# Mutating a minibinder at the strand edge of a LytTR regulator

An exposed β-strand edge poses a mixed chemical problem: its backbone offers hydrogen bonds, while its side chains place hydrophobic, polar and charged groups close together. Here a 93-residue minibinder was modelled against such a site on a LytTR family transcriptional regulator from Spirosoma. Every structure and every effect on binding was a computational prediction, not an experimental measurement.

Target sequence: MKRLEAAQLQHKFEPEKVLYLVGDVNYCTVYLLTGKSILTSRTLKWYSERWPQFIRVHKGSLVNPQHIHSCVVASSIEAHLIMRNGARHSIGRRRISAVVRRLGIS

Starting binder: NNVEIDANVTIDPDGNVTPNILSEKEIEKLLKFFGFSKKVIKAVLKRRKNFLRLAKKLQRALKKKKSKKYIKRLKKKLAKAQEDLKDPSVIEQ

Backbone model:
């Protein structure tokens, strides 16, 4: 019963269909390839632990690297990602080195 | 915790809001199976009703293009309603 409820909700937005997640204080929004979004009381941390392939690029952003279109590195302290749907995600200054390394750019 | 009731909402680009939550009958079956009292089950169903009410309110606000501040406040309330559903064992306070 408990597994059935969780499986039904997880099945509706499998990680490969997720572009990125954006966090706000006590909730986050999951943005899907279809243009739909899901508002959930789960946190970015909760999803990051379940989807370790996703990259936490900002305290408020968790992205699916399968759907990154490009990475723009303007300097050692300024970079952003452009997702497949055109969405722009700033990379936190303290995270730029680790994110660039994980993406295999340097 | 032996059971969680996971709820969320799907928002489409047109502003339609679809609540994702077990039906009342499914919740009754689930909580009866895990031995929760009729009092707890009734409380959970009342919280489910409040969650659905907030989802409808968010849909109306999105379609009427209410202010960003008002919509953010509704999203916060809706997220709280989702959180209040997760663990039925804490409802008996």
């Amino acid at each position: 019963m408990k597994r059935l409820e969780a499986a039904q909700l997880q099945h509706k937005f499998e990680p490969e269909k997720v572009l990125y997640l954006v966090g706000d204080v006590n909730y986050c929004t999951v943005y899907l390839l279809t243009g739909k979004s899901i508002l959930t009381s789960r946190t970015l941390k909760w999803y990051s632990e379940r989807w370790p392939q996703f990259i936490r690029v900002h305290k408020g952003s968790l992205v699916n690297p399968q759907h990154i279109h490009s990475c723009v590195v303007a300097s050692s302290i300024e970079a952003h990602l452009i997702m497949r749907n055109g969405a722009r995600h700033s990379i936190g200054r303290r995270r730029i080195s680790a994110v660039v390394r994980r993406l295999g750019i340097s | 915790n032996n059971v969680e009731i996971d709820a969320n909402v799907t928002i489409d680009p047109d502003g339609n809001v679809t609540p994702n939550i077990l039906s009342e009958k499914e919740i009754e079956k689930l909580l009866k199976f895990f031995g929760f009292s009729k009092k707890v089950i009734k409380a959970v169903l009342k919280r489910r009703k409040n969650f659905l009410r907030l989802a409808k309110k968010l849909q109306r606000a999105l379609k009427k293009k209410k202010s960003k501040k008002y919509i953010k406040r509704l999203k916060k309330k809706l997220a709280k309603a989702q959180e209040d559903l997760k663990d039925p064992s804490v409802i008996e306070q």

In the starting model, binder strand 1 paired with the target backbone at Ser37 and Leu39. The binder's N-terminal loop reached target Arg42, and its helix 3 lay over target Tyr27 and Leu39 through Arg42. All mutations were in the binder. Each variant was made from and compared with the current lead, initially the starting design.

## The N-terminal loop and the periphery

Asn20Asp/Lys29Glu changed a strand 2 asparagine that grazed target Leu9 and a helix 1 lysine with no stable contact. The calculation disfavored it. Neither new residue engaged the target, but the binder shifted, and its Val9 lost side-chain contact with target Leu39. The contacts did not explain the shift.

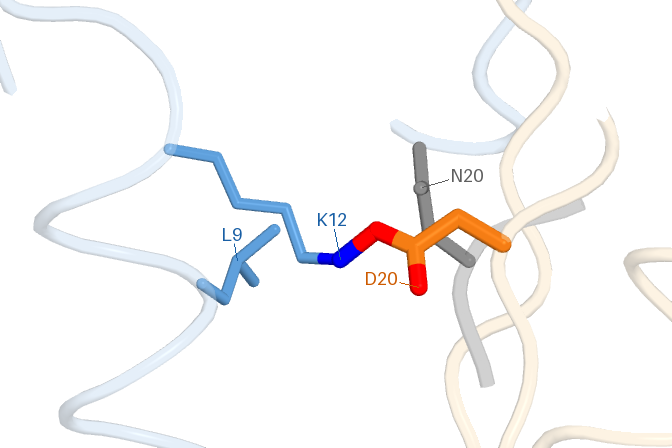
Asn20Asp near target Leu9 and Lys12, with the old side chain gray, the new one orange and target residues blue. Only one of the repeated predictions is pictured each time, with dashes for its possible hydrogen bonds; the description keeps to bonds found in a majority of the models.

In Asp6Asn/Phe34Leu/Lys72Glu, Asp6 and Lys72 had formed salt bridges with target Arg42 and Asp24, respectively, and Phe34 had brushed target Met1. The combination was predicted to be harmless but was not adopted. In a shifted pose, Asn6 hydrogen-bonded to target Arg42, Leu34 met target Leu4, and Glu72 had no partner. The new contacts may have offset the lost bridges.

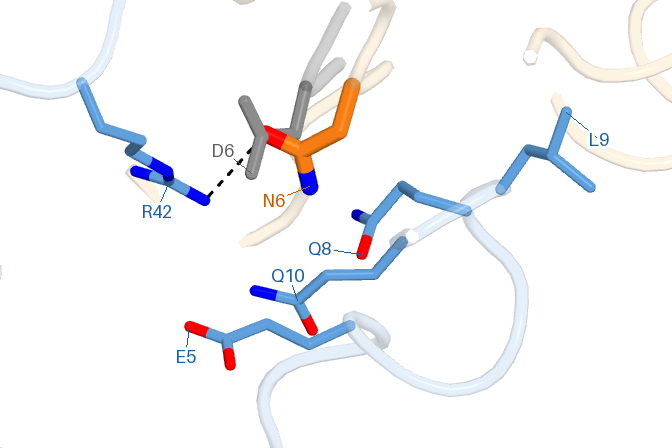
Asp6Asn with target Gln8, Leu9 and Arg42.

Glu4Leu/Asp6Glu altered both loop acids that paired with target Arg42. This variant was expected to be a far weaker binder. Glu6 kept its salt bridge, whereas Leu4 only skimmed target Glu5 and Ala7, suggesting that the missing charge at position 4 was the main cost.

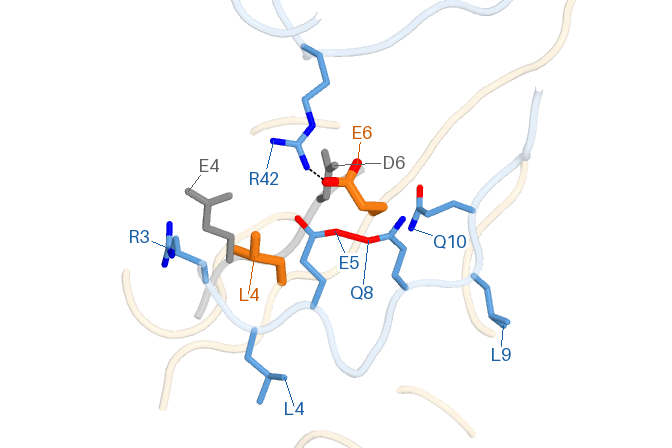
Glu4Leu and Asp6Glu with target Glu5, Gln10 and Arg42.

Asn2Gly/Glu4Gln/Asp12Met replaced the same bridging glutamate, along with residues that lightly touched target Lys2 and rested on target Lys36. It was strongly disfavored by the calculation, and the binder could not be placed reliably. Glutamine keeps glutamate's shape without its charge, so weaker attraction to target Arg42 was a plausible cause, although binder Asp12 was also neutralized.

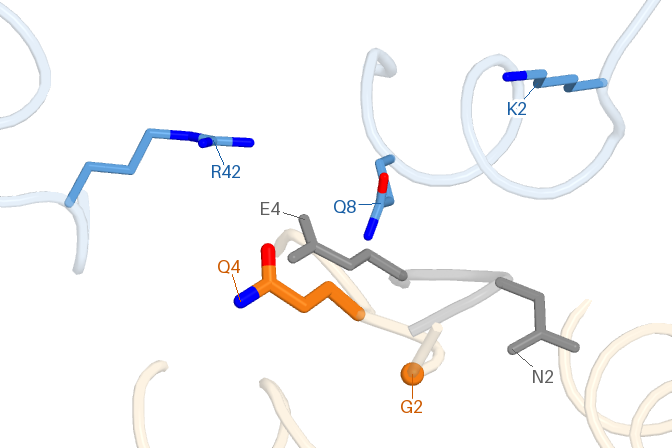
Glu4Gln and Asn2Gly with target Lys2, Gln8 and Arg42.

Asn1His/Asn2Phe/Gln82Glu involved two terminal residues with little or no contact, plus Gln82, which hydrogen-bonded to the backbone of target Leu39 and Ser41. The set was predicted to be very harmful, leaving no dependable pose. Glutamate cannot donate hydrogen bonds as glutamine does, and burying its charge may have been costly.

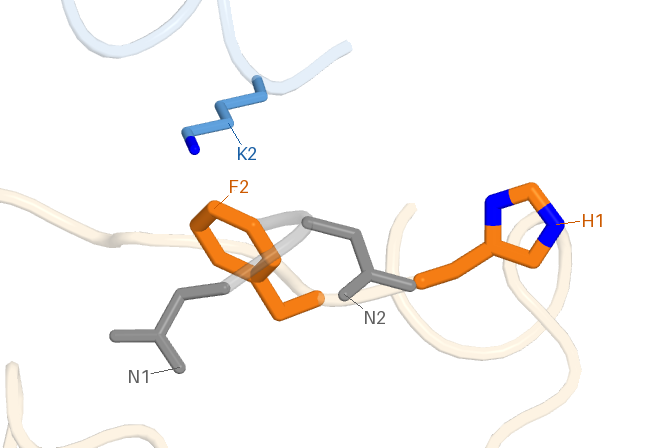
Asn1His and Asn2Phe near target Lys2, with the variant overlaid on the earlier pose.

Asn2Ser/Glu4Leu again changed the residues that grazed target Lys2 and bridged to target Arg42. A much weaker binder was expected, and its placement was uncertain. Three strongly disfavored variants now shared the loss of binder Glu4, implicating its salt bridge without isolating it.

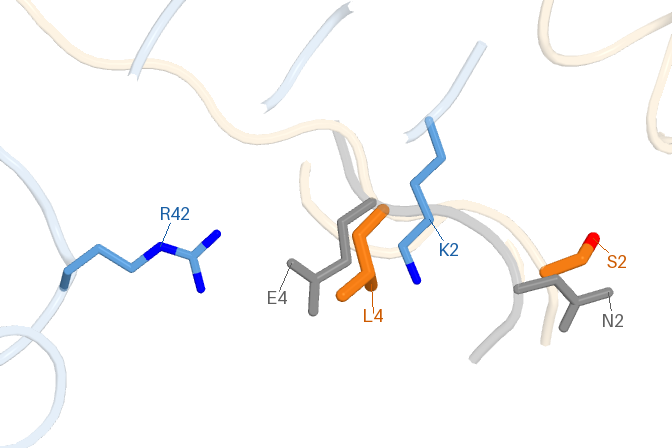
Glu4Leu and Asn2Ser, overlaid on the earlier pose, with target Lys2 and Arg42.

## Helix 3 and the paired strand

Glu26Ala/Lys75His replaced a glutamate without steady contacts and a lysine lying against target Tyr27 and Leu39. The pair was predicted to be harmful. His75 kept both neighbors, and binder Asn8 even gained a hydrogen bond to target His11, so the contacts offered no clear reason.

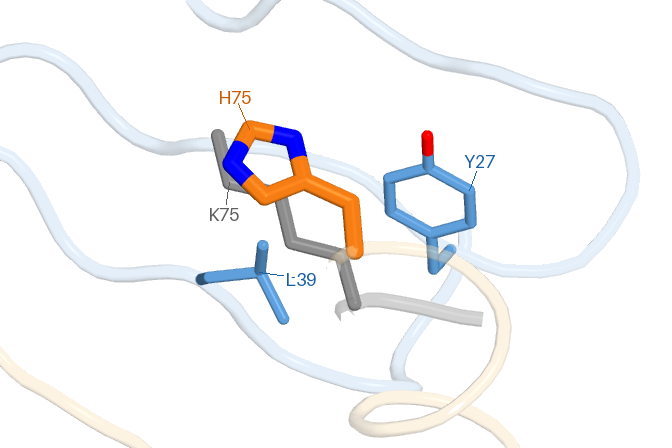
Lys75His with target Tyr27 and Leu39.

In Asn8Tyr/Asn20Leu/Glu83Lys, Asn8 had rested on target Ile38 and Thr40, Asn20 had brushed target Leu9, and Glu83 had hydrogen-bonded to target Ser41. The calculation heavily disfavored the variant and gave no reliable pose. Tyrosine may have been too bulky beside the paired strands.

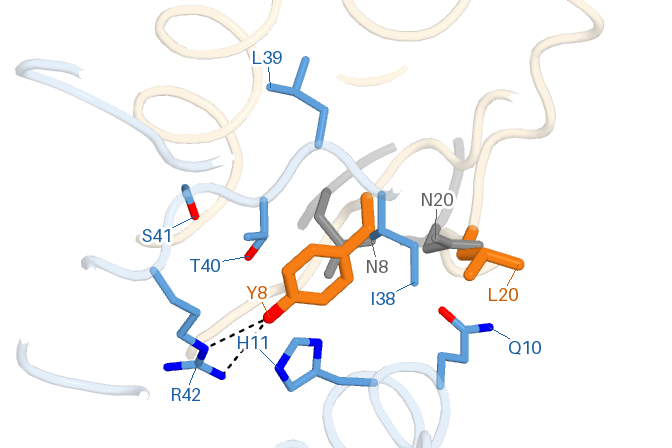
Asn8Tyr and Asn20Leu with target His11, Ile38 and Thr40.

Val9Phe/Lys72Met/Ala79Leu changed the valine that met target Leu39 through both backbone and side chain, the lysine bridging to target Asp24, and the alanine against target Tyr27. Far weaker binding was expected. With no trustworthy pose, crowding of the strand pair by phenylalanine was only one possible explanation.

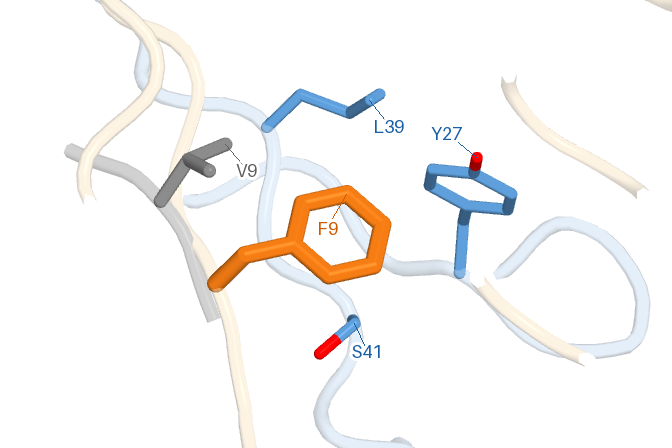
Val9Phe with target Tyr27, Leu39 and Ser41.

Asp6Gly/Lys76Leu removed an aspartate contacting target Leu9 and Arg42 and a lysine skimming target Asn26 and Tyr27. The calculation was indifferent, and the current lead stayed. However, the binder adopted a different pose, with a backbone hydrogen bond from Gly6 to target Val73, so the tie said little about the original interface.

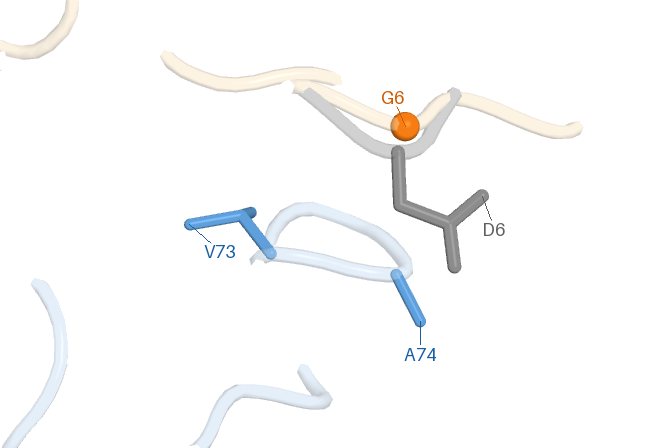
Asp6Gly near target Val73 and Ala74, with the old binder overlaid on the new pose.

In Glu26Asp/Ala79Lys/Lys86Ile, Glu26 had lacked a partner, Ala79 had touched target Tyr27, and Lys86 had hydrogen-bonded to target Ser41 while lying against Arg42. These mutations were predicted to be harmful. Lys79 reached the backbone of target Asn26, but Ile86 could not replace the side-chain hydrogen bond, and binder Gln82 also lost its bond to target Ser41. Those losses probably outweighed the gain.

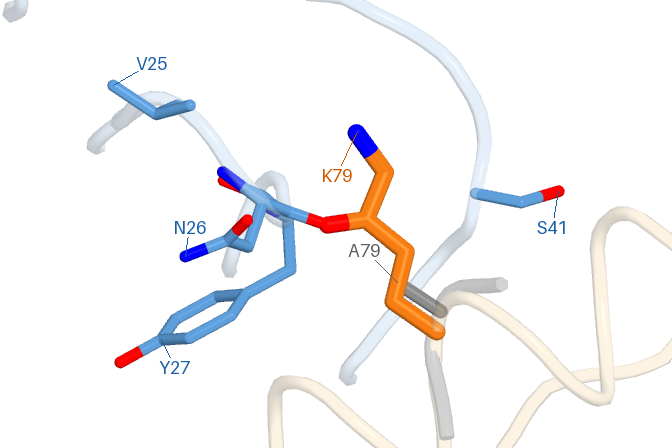
Ala79Lys with target Asn26, Tyr27 and Ser41.

Val9Ala/Leu22Ile/Lys86Glu altered the binder's contacts with target Leu39, Glu5 and Ser41/Arg42, respectively. It was sharply disfavored by the calculation, and no convincing pose emerged. An acid near target Arg42 might have seemed attractive, but any benefit may have been overwhelmed by poorer packing at position 9 or lost bonding to target Ser41.

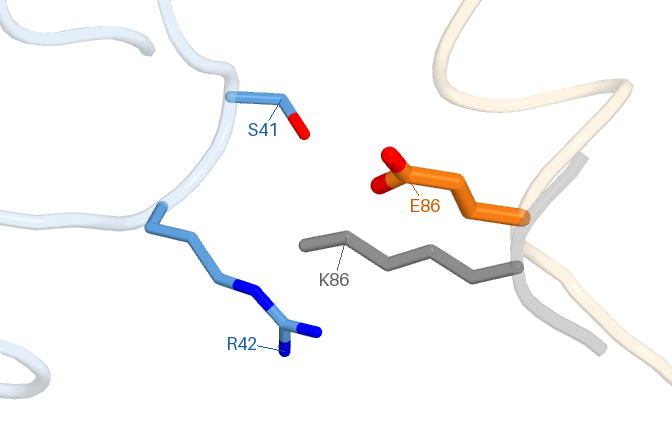
Lys86Glu, overlaid on the earlier pose, with target Ser41 and Arg42.

Ala79Leu/Gln82Met enlarged the alanine on target Tyr27 and replaced the glutamine bonded to the target backbone. The pair was predicted to be helpful and became the current lead. Both new side chains lay against target Leu39, Thr40 and Ser41, with Leu79 also covering Tyr27, and binder Lys86 gained a bond to the backbone of target Ser41. Broader nonpolar packing apparently more than repaid the glutamine's lost hydrogen bonds, though neither mutation was tested alone.

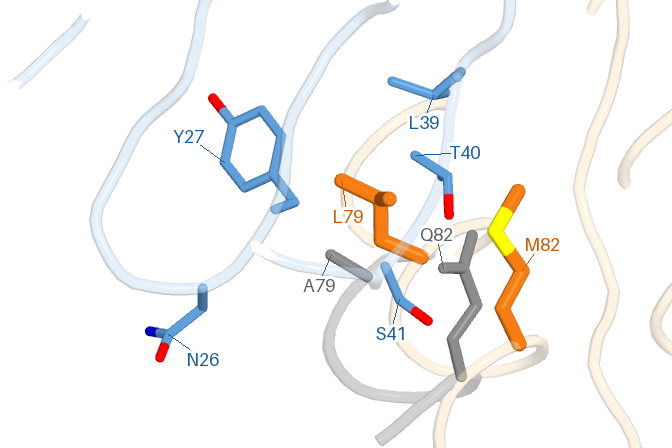
Ala79Leu and Gln82Met with target Tyr27, Leu39, Thr40 and Ser41.

## Contacts around target Leu39 and Arg42

Asn8Thr/Leu79Val/Lys86Arg changed an asparagine now hydrogen-bonded to target His11, the new leucine over target Tyr27 and Leu39, and the lysine at target Ser41. The calculation favored this variant, which became the current lead. Thr8 lost the hydrogen bond but stayed on target Ile38 and Thr40, Val79 kept most of the leucine's contacts, and Arg86 preserved the bonds to target Ser41. The contacts did not explain the gain, although threonine's preference for β-strands may have contributed.

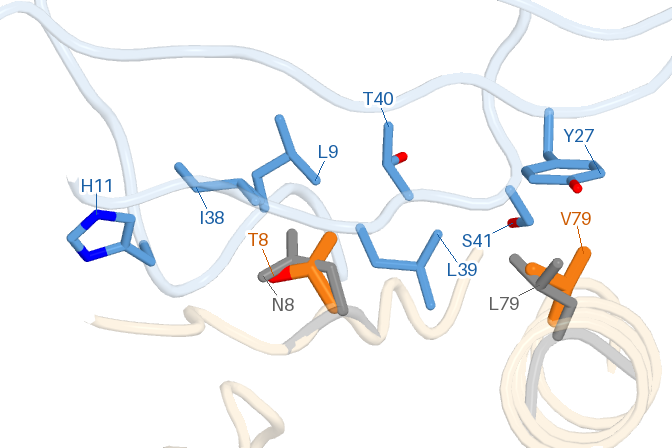
Leu79Val and Asn8Thr with target Tyr27, Ile38, Leu39 and Thr40.

Thr8Leu/Val9Phe enlarged adjacent strand residues lying on target Ile38, Leu39 and Thr40. The result was expected to be a much weaker binder. Both kept their contacts, but binder Val79 and Met82 came away from target Leu39, suggesting that the added bulk displaced helix 3.

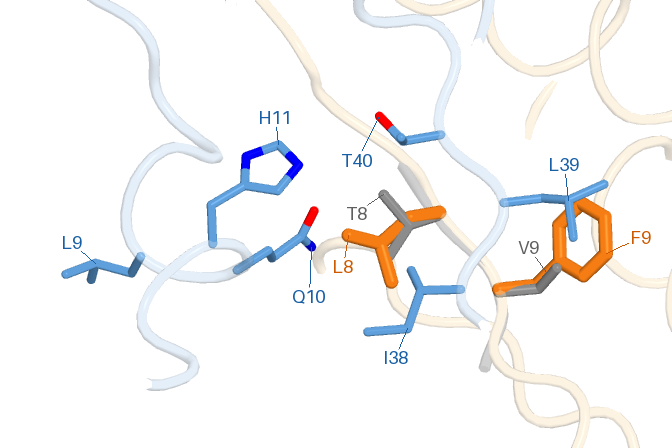
Thr8Leu and Val9Phe with target His11, Ile38, Leu39 and Thr40.

In Asp6Glu/Thr8Ser/Glu83Arg, Asp6 had bridged to target Arg42, Thr8 had covered target Ile38 and Thr40, and Glu83 had grazed target Asn26 and Ser41. The set was predicted to be harmless and was not carried forward. Glu6 retained the bridge, while a bond from Arg83 to the backbone of target Asn26 may have compensated for Ser8 losing target Ile38.

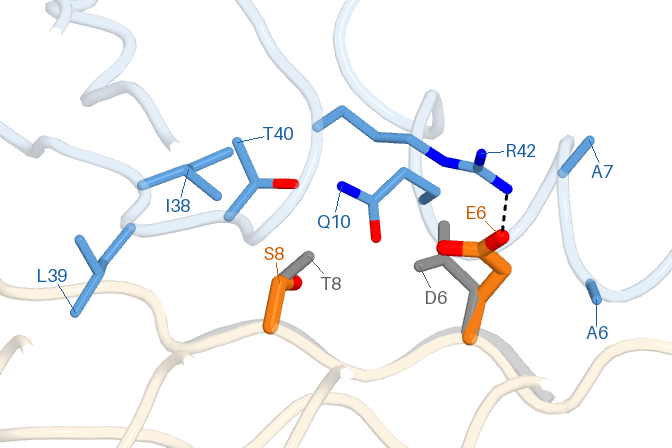
Asp6Glu and Thr8Ser with target Ile38, Thr40 and Arg42.

Lys29Glu/Phe34Leu/Val79Lys replaced a lysine with no target partner, a phenylalanine now on target Leu4, and the valine over target Tyr27, Leu39 and Ser41. The calculation disfavored it. Leu34 lost contact, Lys79 hydrogen-bonded to target Thr29, and binder Val9 no longer packed against target Leu39. A charge may have suited this hydrophobic patch poorly, but Lys29Glu had also appeared in an earlier disfavored variant.

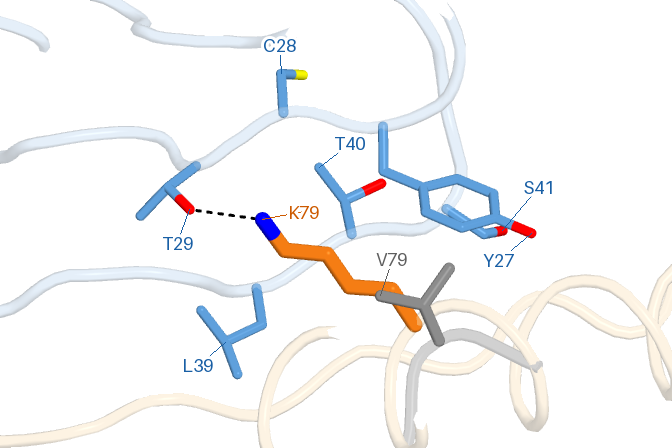
Val79Lys with target Tyr27, Thr29 and Leu39.

Asp6Glu/Lys75Thr lengthened the acid paired with target Arg42 and shortened the residue on target Leu39. Binding was expected to be about the same, and the current lead was retained. Glu6 kept the salt bridge and Thr75 met target Tyr27 and Leu39, so both apparently filled the old roles.

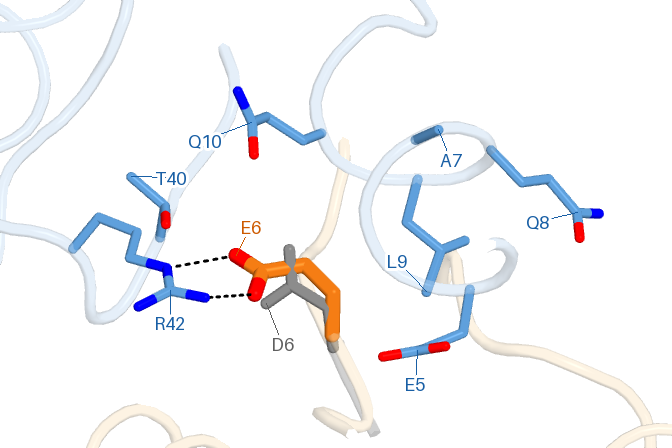
Asp6Glu with target Leu9, Thr40 and Arg42.

## The interface as a whole

The best design carried Asn8Thr/Ala79Val/Gln82Met/Lys86Arg. It had a confidently modelled interface and was expected to be a far stronger binder than the starting design.

Final binder: NNVEIDATVTIDPDGNVTPNILSEKEIEKLLKFFGFSKKVIKAVLKRRKNFLRLAKKLQRALKKKKSKKYIKRLKKKLVKAMEDLRDPSVIEQ

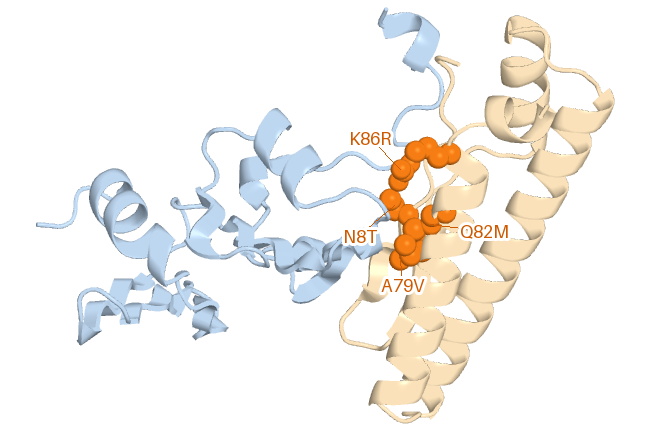
The final complex, with the target pale blue, the binder pale orange and side chains that differ from the start as orange spheres.

The predictions favored a binder whose Val9 and Ile11 paired with the backbone of target Leu39 and Ser37, with compact side chains at positions 8 and 9, such as threonine and valine. On helix 3, they favored nonpolar residues at 79 and 82 covering target Tyr27 and Leu39 through Ser41, and a long hydrogen-bond donor at 86 for target Ser41. Glutamate at binder position 4 appeared to be the key partner for target Arg42, while position 6 was more permissive.

The calculation disfavored variants that neutralized position 4, enlarged position 8, resized Val9, put a charge at 79 or 82, or removed the donor at 86. Because every variant combined mutations, these preferences remained inferences.